Engineer: The target is YhcF, a DNA-binding transcriptional regulator of the GntR family: MILDFNSEKAIYLQLAEAIEDNVLKDIFEEESQIPSTTEMSVSFKINPATAGKGVNLLVDEGIIYKKRGVGMFVSVGAKEKILSKRKESFYEGFICALINEAEKLNITKSEIIKMIERGFDDECN

The starting design is a 69-residue minibinder: MSEPNLTRRERFERAFGERQGGLFIAYVETSDEDEKARLFAEMQALTGLPPSFLLFYLDIFEDAYRRAQ

Modelled complex:
């Protein structure tokens, strides 16, 4: 998720997700430092409290940690935690919607499975 | 003090300075890998930012820039 000031999604969630995305891309390696809340607030023109809320979400989930007087860092195991969290939400965000639409269109379970198999065989791309 | 709606370029220039904002835009607009590398090195030299911080800001900037098209 990239910051979108016109989006209905809260800015602090977008910031948290952008940091997570950069951890998954290995731009922020585990144990490496990330920008401070002040730096992000200034750079993205977001309220300091909003930047702090996004960061604190990641601290509470154990994805980043703070070193007093030094800064904020990516936790060991952060990639695994992010992947696990996003895989768990994948069912609710995409699979349930897919199944509900398939039911409306009278697409059977076996037809959906075939469509998914064709998708992984690069037919969607 | 209330600001008018800023253009995408103006917002990035205020956040990163006018010169740095121009470099970010040039970086996003070129498809030449060698030119991207040279612009990235210039941005590092100008800002003093660690590569990871610069890549993070560029990732967010590029998406915002593309969405504004």
């Amino acid at each position: 998720m990239i910051l979108d000031f016109n989006s209905e999604k809260a800015i602090y969630l977008q910031l948290a997700e952008a940091i997570e995305d950069n951890v998954l891309k290995d731009i922020f390696e585990e144990e490496s430092q990330i920008p401070s809340t002040t730096e992000m607030s200034v750079s993205f023109k977001i309220n300091p409290a909003t930047a702090g809320k996004g960061v604190n979400l990641l601290v509470d989930e154990g994805i980043i940690y703070k070193k007093r007087g030094v800064g904020m860092f990516v936790s060991v195991g952060a990639k695994e935690k992010i992947l696990s969290k996003r895989k768990e939400s994948f069912y609710e965000g995409f699979i349930c919607a897919l199944i509900n639409e398939a039911e409306k269109l009278n697409i059977t379970k076996s037809e959906i499975i075939k469509m998914i198999e064709r998708g992984f065989d690069d037919e969607c791309n | 003090m209330s600001e008018p709606n800023l253009t995408r370029r103006e917002r990035f220039e205020r956040a990163f300075g006018e010169r740095q904002g121009g470099l970010f835009i040039a970086y996003v607009e070129t498809s030449d890998e060698d030119e991207k590398a040279r612009l990235f090195a210039e941005m590092q030299a100008l800002t003093g930012l660690p590569p990871s911080f610069l890549l993070f800001y560029l990732d967010i900037f590029e998406d915002a820039y593309r969405r504004a098209q």

How does it sit?

Analyst: Every structure and binding outcome here is a computed prediction, not an assay result. On the binder's fourth helix, Phe56 lies among target Ala18, Ile19, Asn22, Phe28, Pro35, Met40 and Phe44. Binder Ser52, Phe53, Leu55, Tyr57 and Ile60 meet the target around it, and Asp59 adds polar contacts. From the first helix, Phe16 touches target Ser43.

Engineer: The first step is I60V, where binder Ile60 rests against target Ala18 and Phe44. What happens?

Analyst: The variant is predicted to bind more tightly and becomes the best design so far, the basis for the next mutation and comparison. Valine keeps only the Phe44 contact. A smaller side chain may fit more easily, though the contacts alone don't explain the gain.

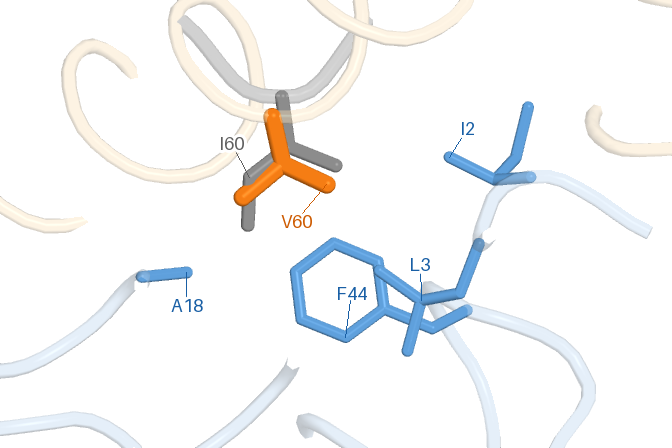
I60V, with the old side chain gray, the new one orange, and target Ile2, Leu3, Ala18 and Phe44 blue. The close-ups each come from a single predicted structure, whose polar contacts are dashed; the text goes by what most predictions agree on, which may be fewer bonds.

Engineer: What about R11E? Binder Arg11, on the first helix, has no lasting contact with the target.

Analyst: Predicted binding is about the same, so the mutation is set aside. Glu11 only grazes target Met1, and a new hydrogen bond from binder Arg67 to the backbone of target Ile2 apparently adds little.

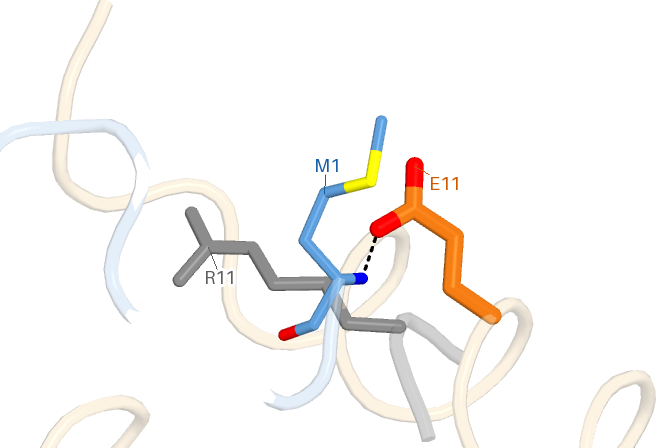
R11E beside target Met1.

Engineer: Binder Asp59 has a hydrogen bond to target Asn22 and a salt bridge to Lys25. How does D59N fare?

Analyst: It is predicted to bind about as tightly, and Asp59 stays. Asparagine keeps the hydrogen bond without the salt bridge, while binder Val60 gains contact with target Ile2, and binder Phe61 with target Phe44. The charge may be dispensable, or that packing may compensate.

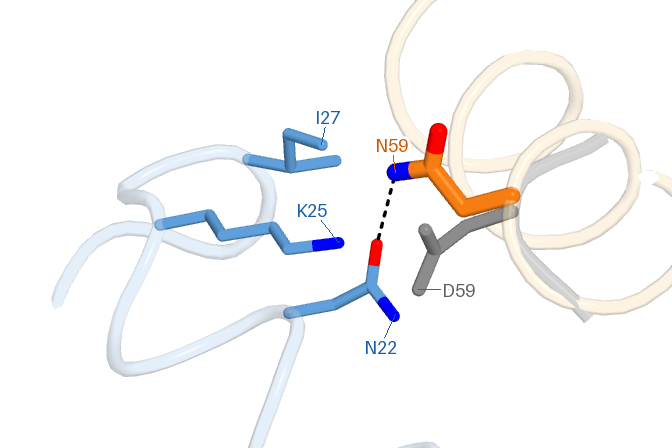
D59N with target Asn22, Lys25 and Ile27.

Engineer: Next come A15Y and F56S together. Binder Ala15 brushes target Ile2 and Lys45, while Phe56 fills that largely nonpolar target patch around Phe28 and Phe44.

Analyst: This variant is predicted to bind far more weakly and is dropped. No reliable bound arrangement emerges. Losing the large aromatic ring is a plausible cause, but the two mutations aren't separated.

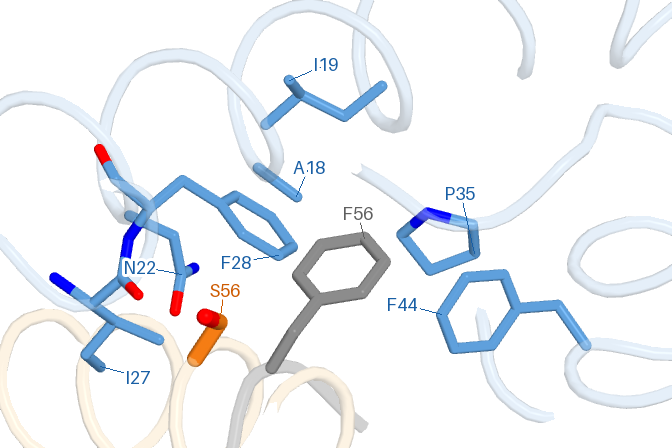
F56S, laid onto the earlier design's pose, with target residues including Ile19, Phe28, Pro35 and Phe44.

Engineer: And S52W? Binder Ser52 lies against Ile27 and Phe28 in a target loop.

Analyst: Predicted binding is far weaker, so serine stays. The binder can't be placed with confidence, perhaps because tryptophan is too bulky beside that loop.

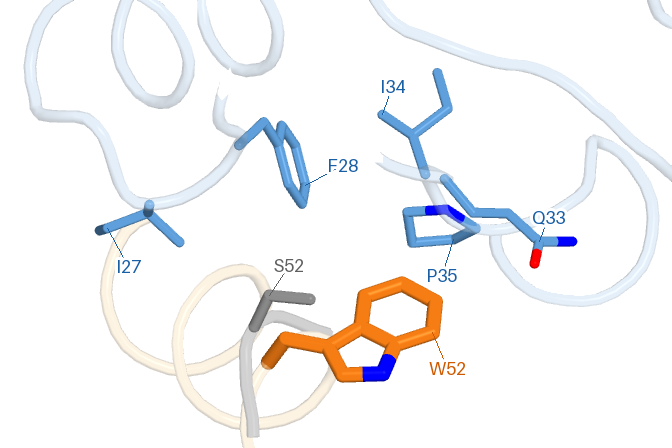
S52W with target Ile27, Phe28, Gln33, Ile34 and Pro35.

Engineer: How about S52N, at the same serine?

Analyst: The prediction for binding hardly moves, and the mutation isn't kept. Asn52 touches target Ile27 but not Phe28, and binder Arg67 loses its packing against target Asp4. A modest polar side chain seems to fit.

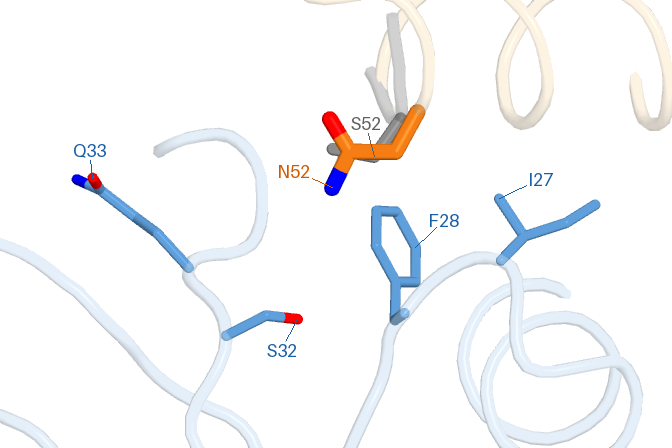
S52N with target Ile27, Phe28, Ser32 and Gln33.

Engineer: What does A15L do on its own, at the binder alanine skimming target Ile2 and Lys45?

Analyst: It leaves predicted binding essentially unchanged, so alanine remains. Leucine reaches target Met1 and Lys45, and binder Phe61 meets target Ile2 and Phe44. Extra packing at this edge may be worth little.

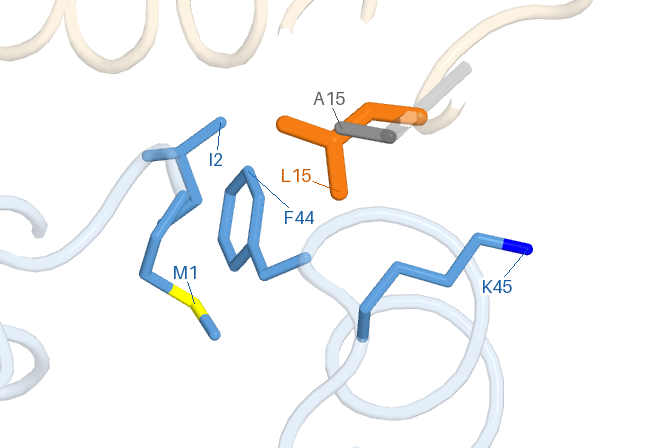
A15L with target Met1, Ile2, Phe44 and Lys45.

Engineer: Binder Tyr57 lies across target Pro35, Ser43 and Phe44. What follows from Y57V?

Analyst: The design is predicted to bind more weakly, and tyrosine stays. Valine reaches only Phe44, and the binder shifts. Its Ala64 meets target Leu3, but its Phe53 leaves target Gln33 and its Arg67 loses a salt bridge with target Asp4. Valine probably can't span the surface the ring covers.

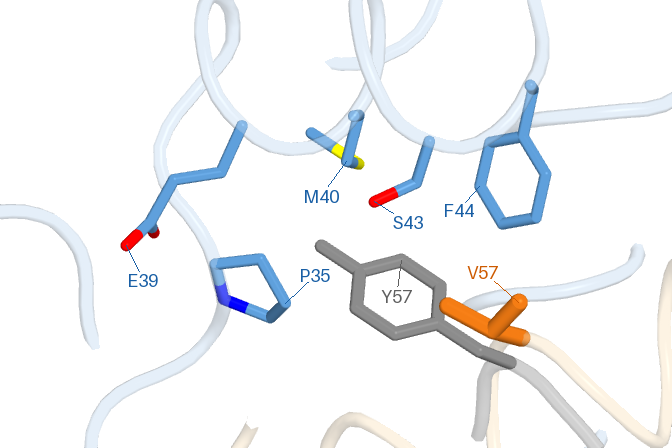
Y57V with target Pro35, Glu39, Met40, Ser43 and Phe44.

Engineer: And R14K, where binder Arg14 makes only glancing contact with target Lys45?

Analyst: No real change in binding is predicted, so arginine is retained. Lysine finds no steady partner, though binder Phe61 again meets target Ile2 and Phe44. Position 14 seems to contribute little in this design.

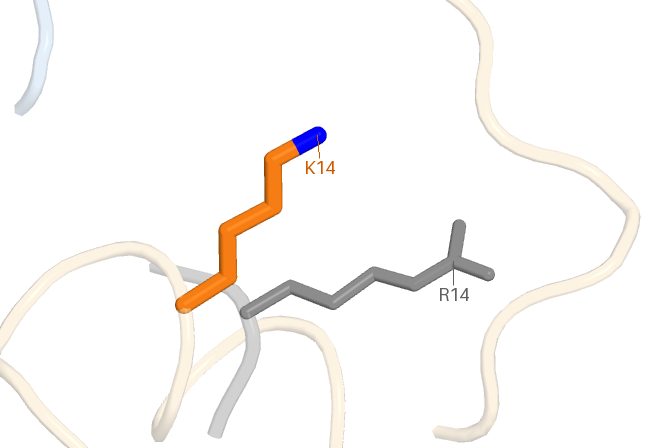
R14K, with no target residue near enough to be drawn.

Engineer: Now R11E comes with L55A. Binder Arg11 still has no steady partner, and binder Leu55 leans on target Ile27.

Analyst: The pair is predicted to bind far more tightly, and both mutations join I60V in the best design so far. Ala55 still touches Ile27. Binder Glu11 packs against target Ile2, and both it and binder Arg8 hydrogen-bond to the backbone of target Met1. Binder Ala15 meets target Ser43, although binder Arg14 nears the like-charged target Lys45 and binder Arg67 leaves target Asp4.

Since R11E alone makes little difference, L55A appears to matter, by itself or in partnership. Trimming the leucine may let the first helix settle closer.

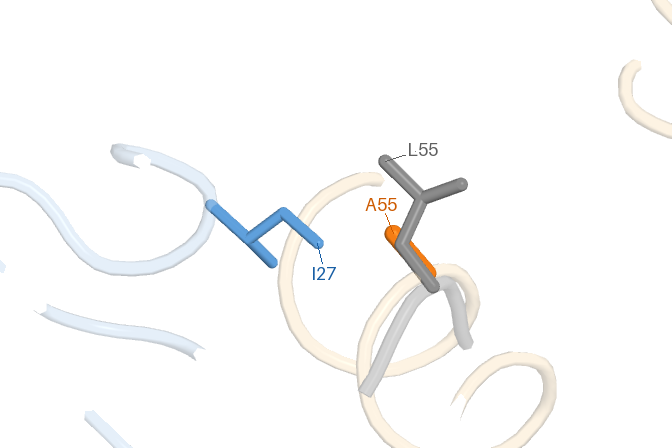
L55A beside target Ile27.

Engineer: What of S52I with R67L? Binder Ser52 now touches only target Phe28, and binder Arg67 hydrogen-bonds to the backbone of target Ile2.

Analyst: Far weaker binding is predicted, with no dependable placement of the binder, and neither is kept. Branched isoleucine may crowd the target loop, and leucine can't make arginine's hydrogen bond. Either or both could be responsible.

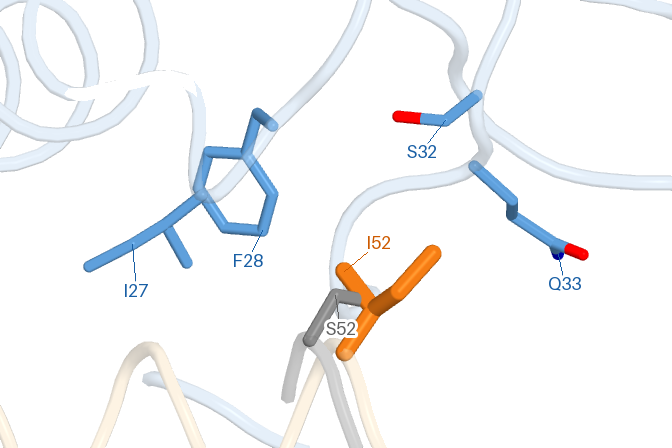
S52I with target Ile27, Phe28, Ser32 and Gln33.

Engineer: Y57F removes the hydroxyl from the binder tyrosine over target Pro35, Ser43 and Phe44. What is the effect?

Analyst: It is predicted to bind far more weakly and is discarded. Phenylalanine keeps those contacts and adds target Met40, and binder Ser52 regains target Ile27. However, binder Arg8 loses its bond to target Met1, and binder Phe16 leaves target Ser43. The hydroxyl may help position the first helix, though no specific hydrogen bond shows how.

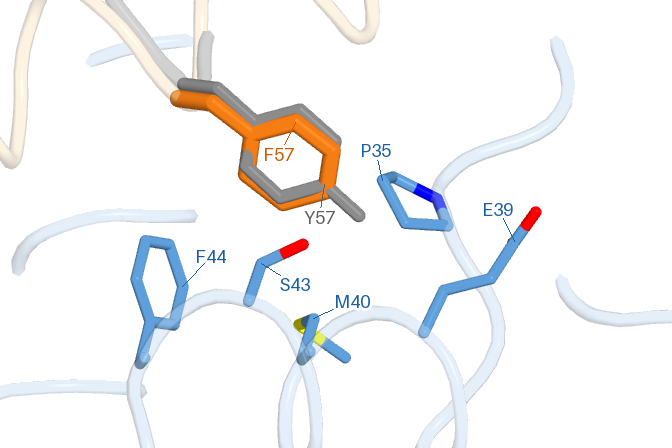
Y57F with target Pro35, Glu39, Met40, Ser43 and Phe44.

Engineer: Then F53P with R67L? Binder Phe53 covers target Gln33, Ile34 and Pro35, and binder Arg67 has its bond to target Ile2.

Analyst: Predicted binding falls sharply, so both are left behind. There is no trustworthy model of the complex. Proline removes the ring and could distort the fourth helix, but R67L may share the blame.

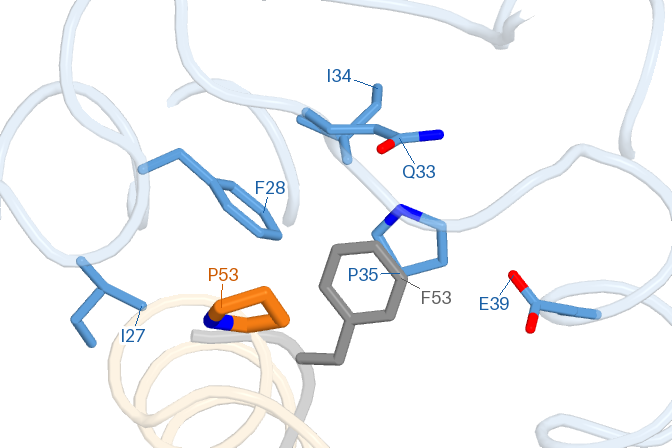
F53P, laid onto the earlier design's pose, with target residues including Gln33, Ile34 and Pro35.

Engineer: Next are E11F and D59Q. Binder Glu11 engages target Met1 and Ile2, and binder Asp59 pairs with target Asn22 and Lys25.

Analyst: Together they are predicted to weaken binding greatly, and neither carries forward. Phe11 has no stable contact, and Gln59 scarcely reaches its two partners. Binder Ser52 picks up target Ile27, but binder Arg8 loses its bond to target Met1 and binder Ala15 leaves target Ser43. Giving up polar contacts on both helices is a likely cause, with each mutation's share unknown.

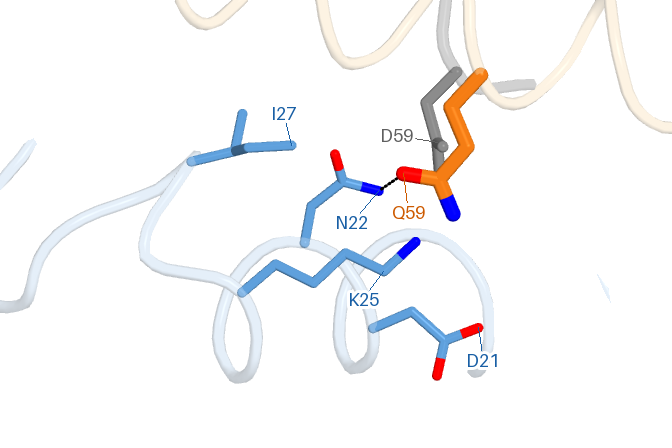
D59Q with target Asp21, Asn22, Lys25 and Ile27.

Engineer: How does Y57T do, again replacing the tyrosine on target Pro35, Ser43 and Phe44?

Analyst: With threonine, the design is predicted to bind far more weakly, so tyrosine remains. Thr57 touches only Phe44. Binder Phe16 gains target Ile2, but the same Arg8 and Ala15 contacts disappear. Like valine, threonine is probably too short.

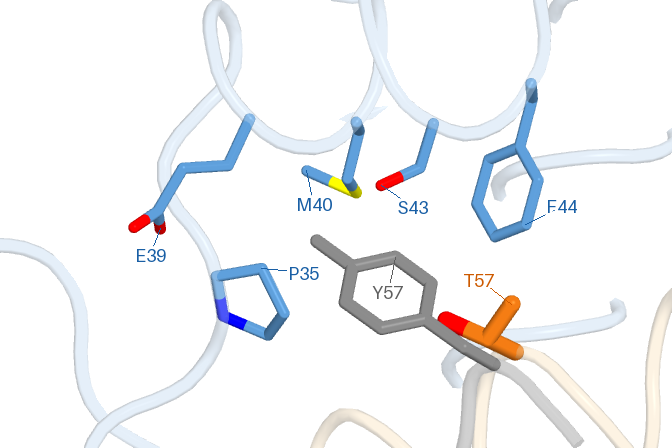
Y57T with target Pro35, Glu39, Met40, Ser43 and Phe44.

Engineer: Binder Arg8 lies against target Met1 and hydrogen-bonds to its backbone. What about R8L?

Analyst: Tighter binding is predicted, making this the best design so far. Leu8 only brushes target Ile2, but binder Glu11 gains a salt bridge with target Lys45. Binder Ser52 also touches target Ile27, and binder Arg67 touches target Asp4. The benefit looks indirect: removing a nearby positive charge may free the glutamate to pair with the lysine.

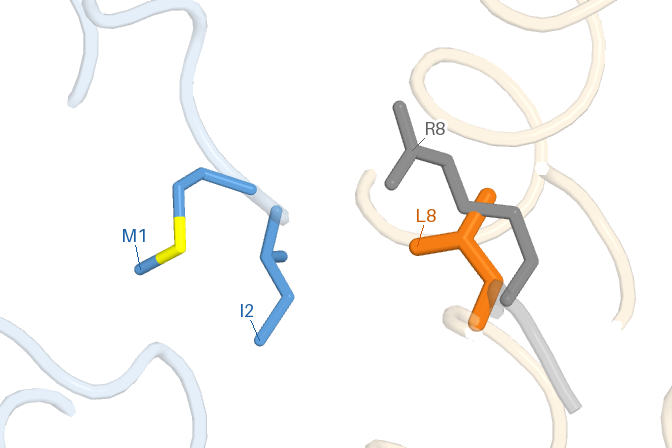
R8L with target Met1 and Ile2.

Engineer: And E11Q? Binder Glu11 now has that salt bridge and rests against target Ile2 and Lys45.

Analyst: This is predicted to bind more weakly, so glutamate stays. Gln11 touches target Met1 and Ile2 but can't form the salt bridge, and binder Arg14 loses hydrogen bonds to the backbone of target Val42 and Ser43. The negative charge probably helps hold this region together.

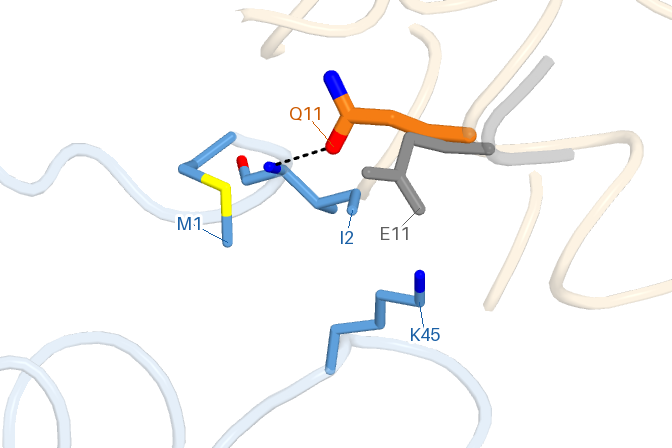
E11Q with target Met1, Ile2 and Lys45.

Engineer: What does R14M do? Besides those backbone bonds, binder Arg14 sits against target Lys45, positive beside positive.

Analyst: Binding is predicted to weaken, and arginine is kept. Methionine makes no lasting contact, so the hydrogen bonds apparently outweigh any repulsion. That fits the neutral R14K step, made in a design without those bonds.

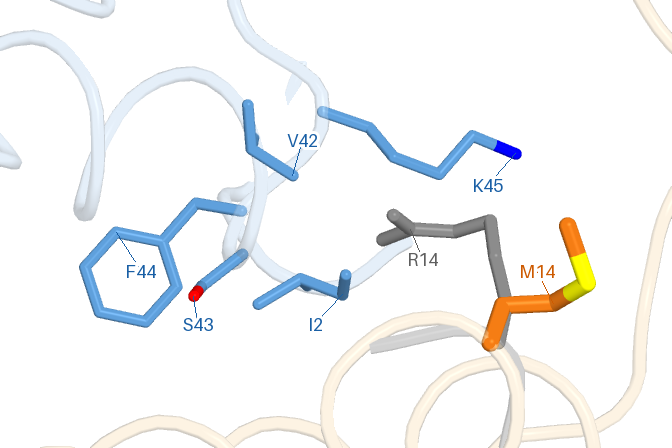
R14M with target Ile2, Val42, Ser43, Phe44 and Lys45.

Engineer: Which design is best overall?

Analyst: The one carrying R8L, R11E, L55A and I60V, predicted to bind far more tightly than the start, with a confidently modelled interface: MSEPNLTLREEFERAFGERQGGLFIAYVETSDEDEKARLFAEMQALTGLPPSFLAFYLDVFEDAYRRAQ

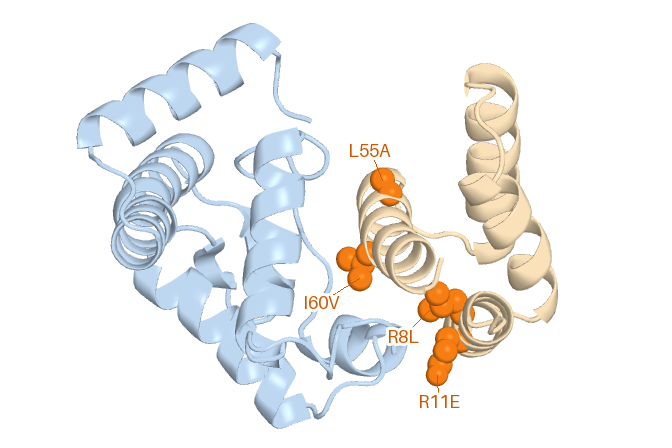
The final complex, with the target pale blue, the binder pale orange, and side chains that differ from the start as orange spheres.

Engineer: So what does this target want from a binder?

Analyst: The predictions favor an aromatic core on the binder's fourth helix: Phe53 on the target loop from Gln33 to Pro35, Phe56 in the patch around target Phe28 and Phe44, and Tyr57 across target Pro35, Ser43 and Phe44. The case for tyrosine is clearest, since even phenylalanine falls short, whereas the other two change only in paired mutations. Around that core, they favor compact binder residues: serine or asparagine at 52, alanine at 55 (seen only with Glu11) and valine at 60. Aspartate or asparagine at 59 supplies a hydrogen bond to target Asn22.

On the first helix, they favor Glu11 pairing with target Lys45, Arg14 bonding to the backbone of target Val42 and Ser43, and leucine over arginine at 8. They argue against tryptophan at 52, replacing Tyr57, or swapping Glu11 or Arg14 for uncharged residues once those contacts form. Isoleucine at 52, proline at 53, serine at 56 and leucine at 67 are also suspect, though each appears only alongside another mutation.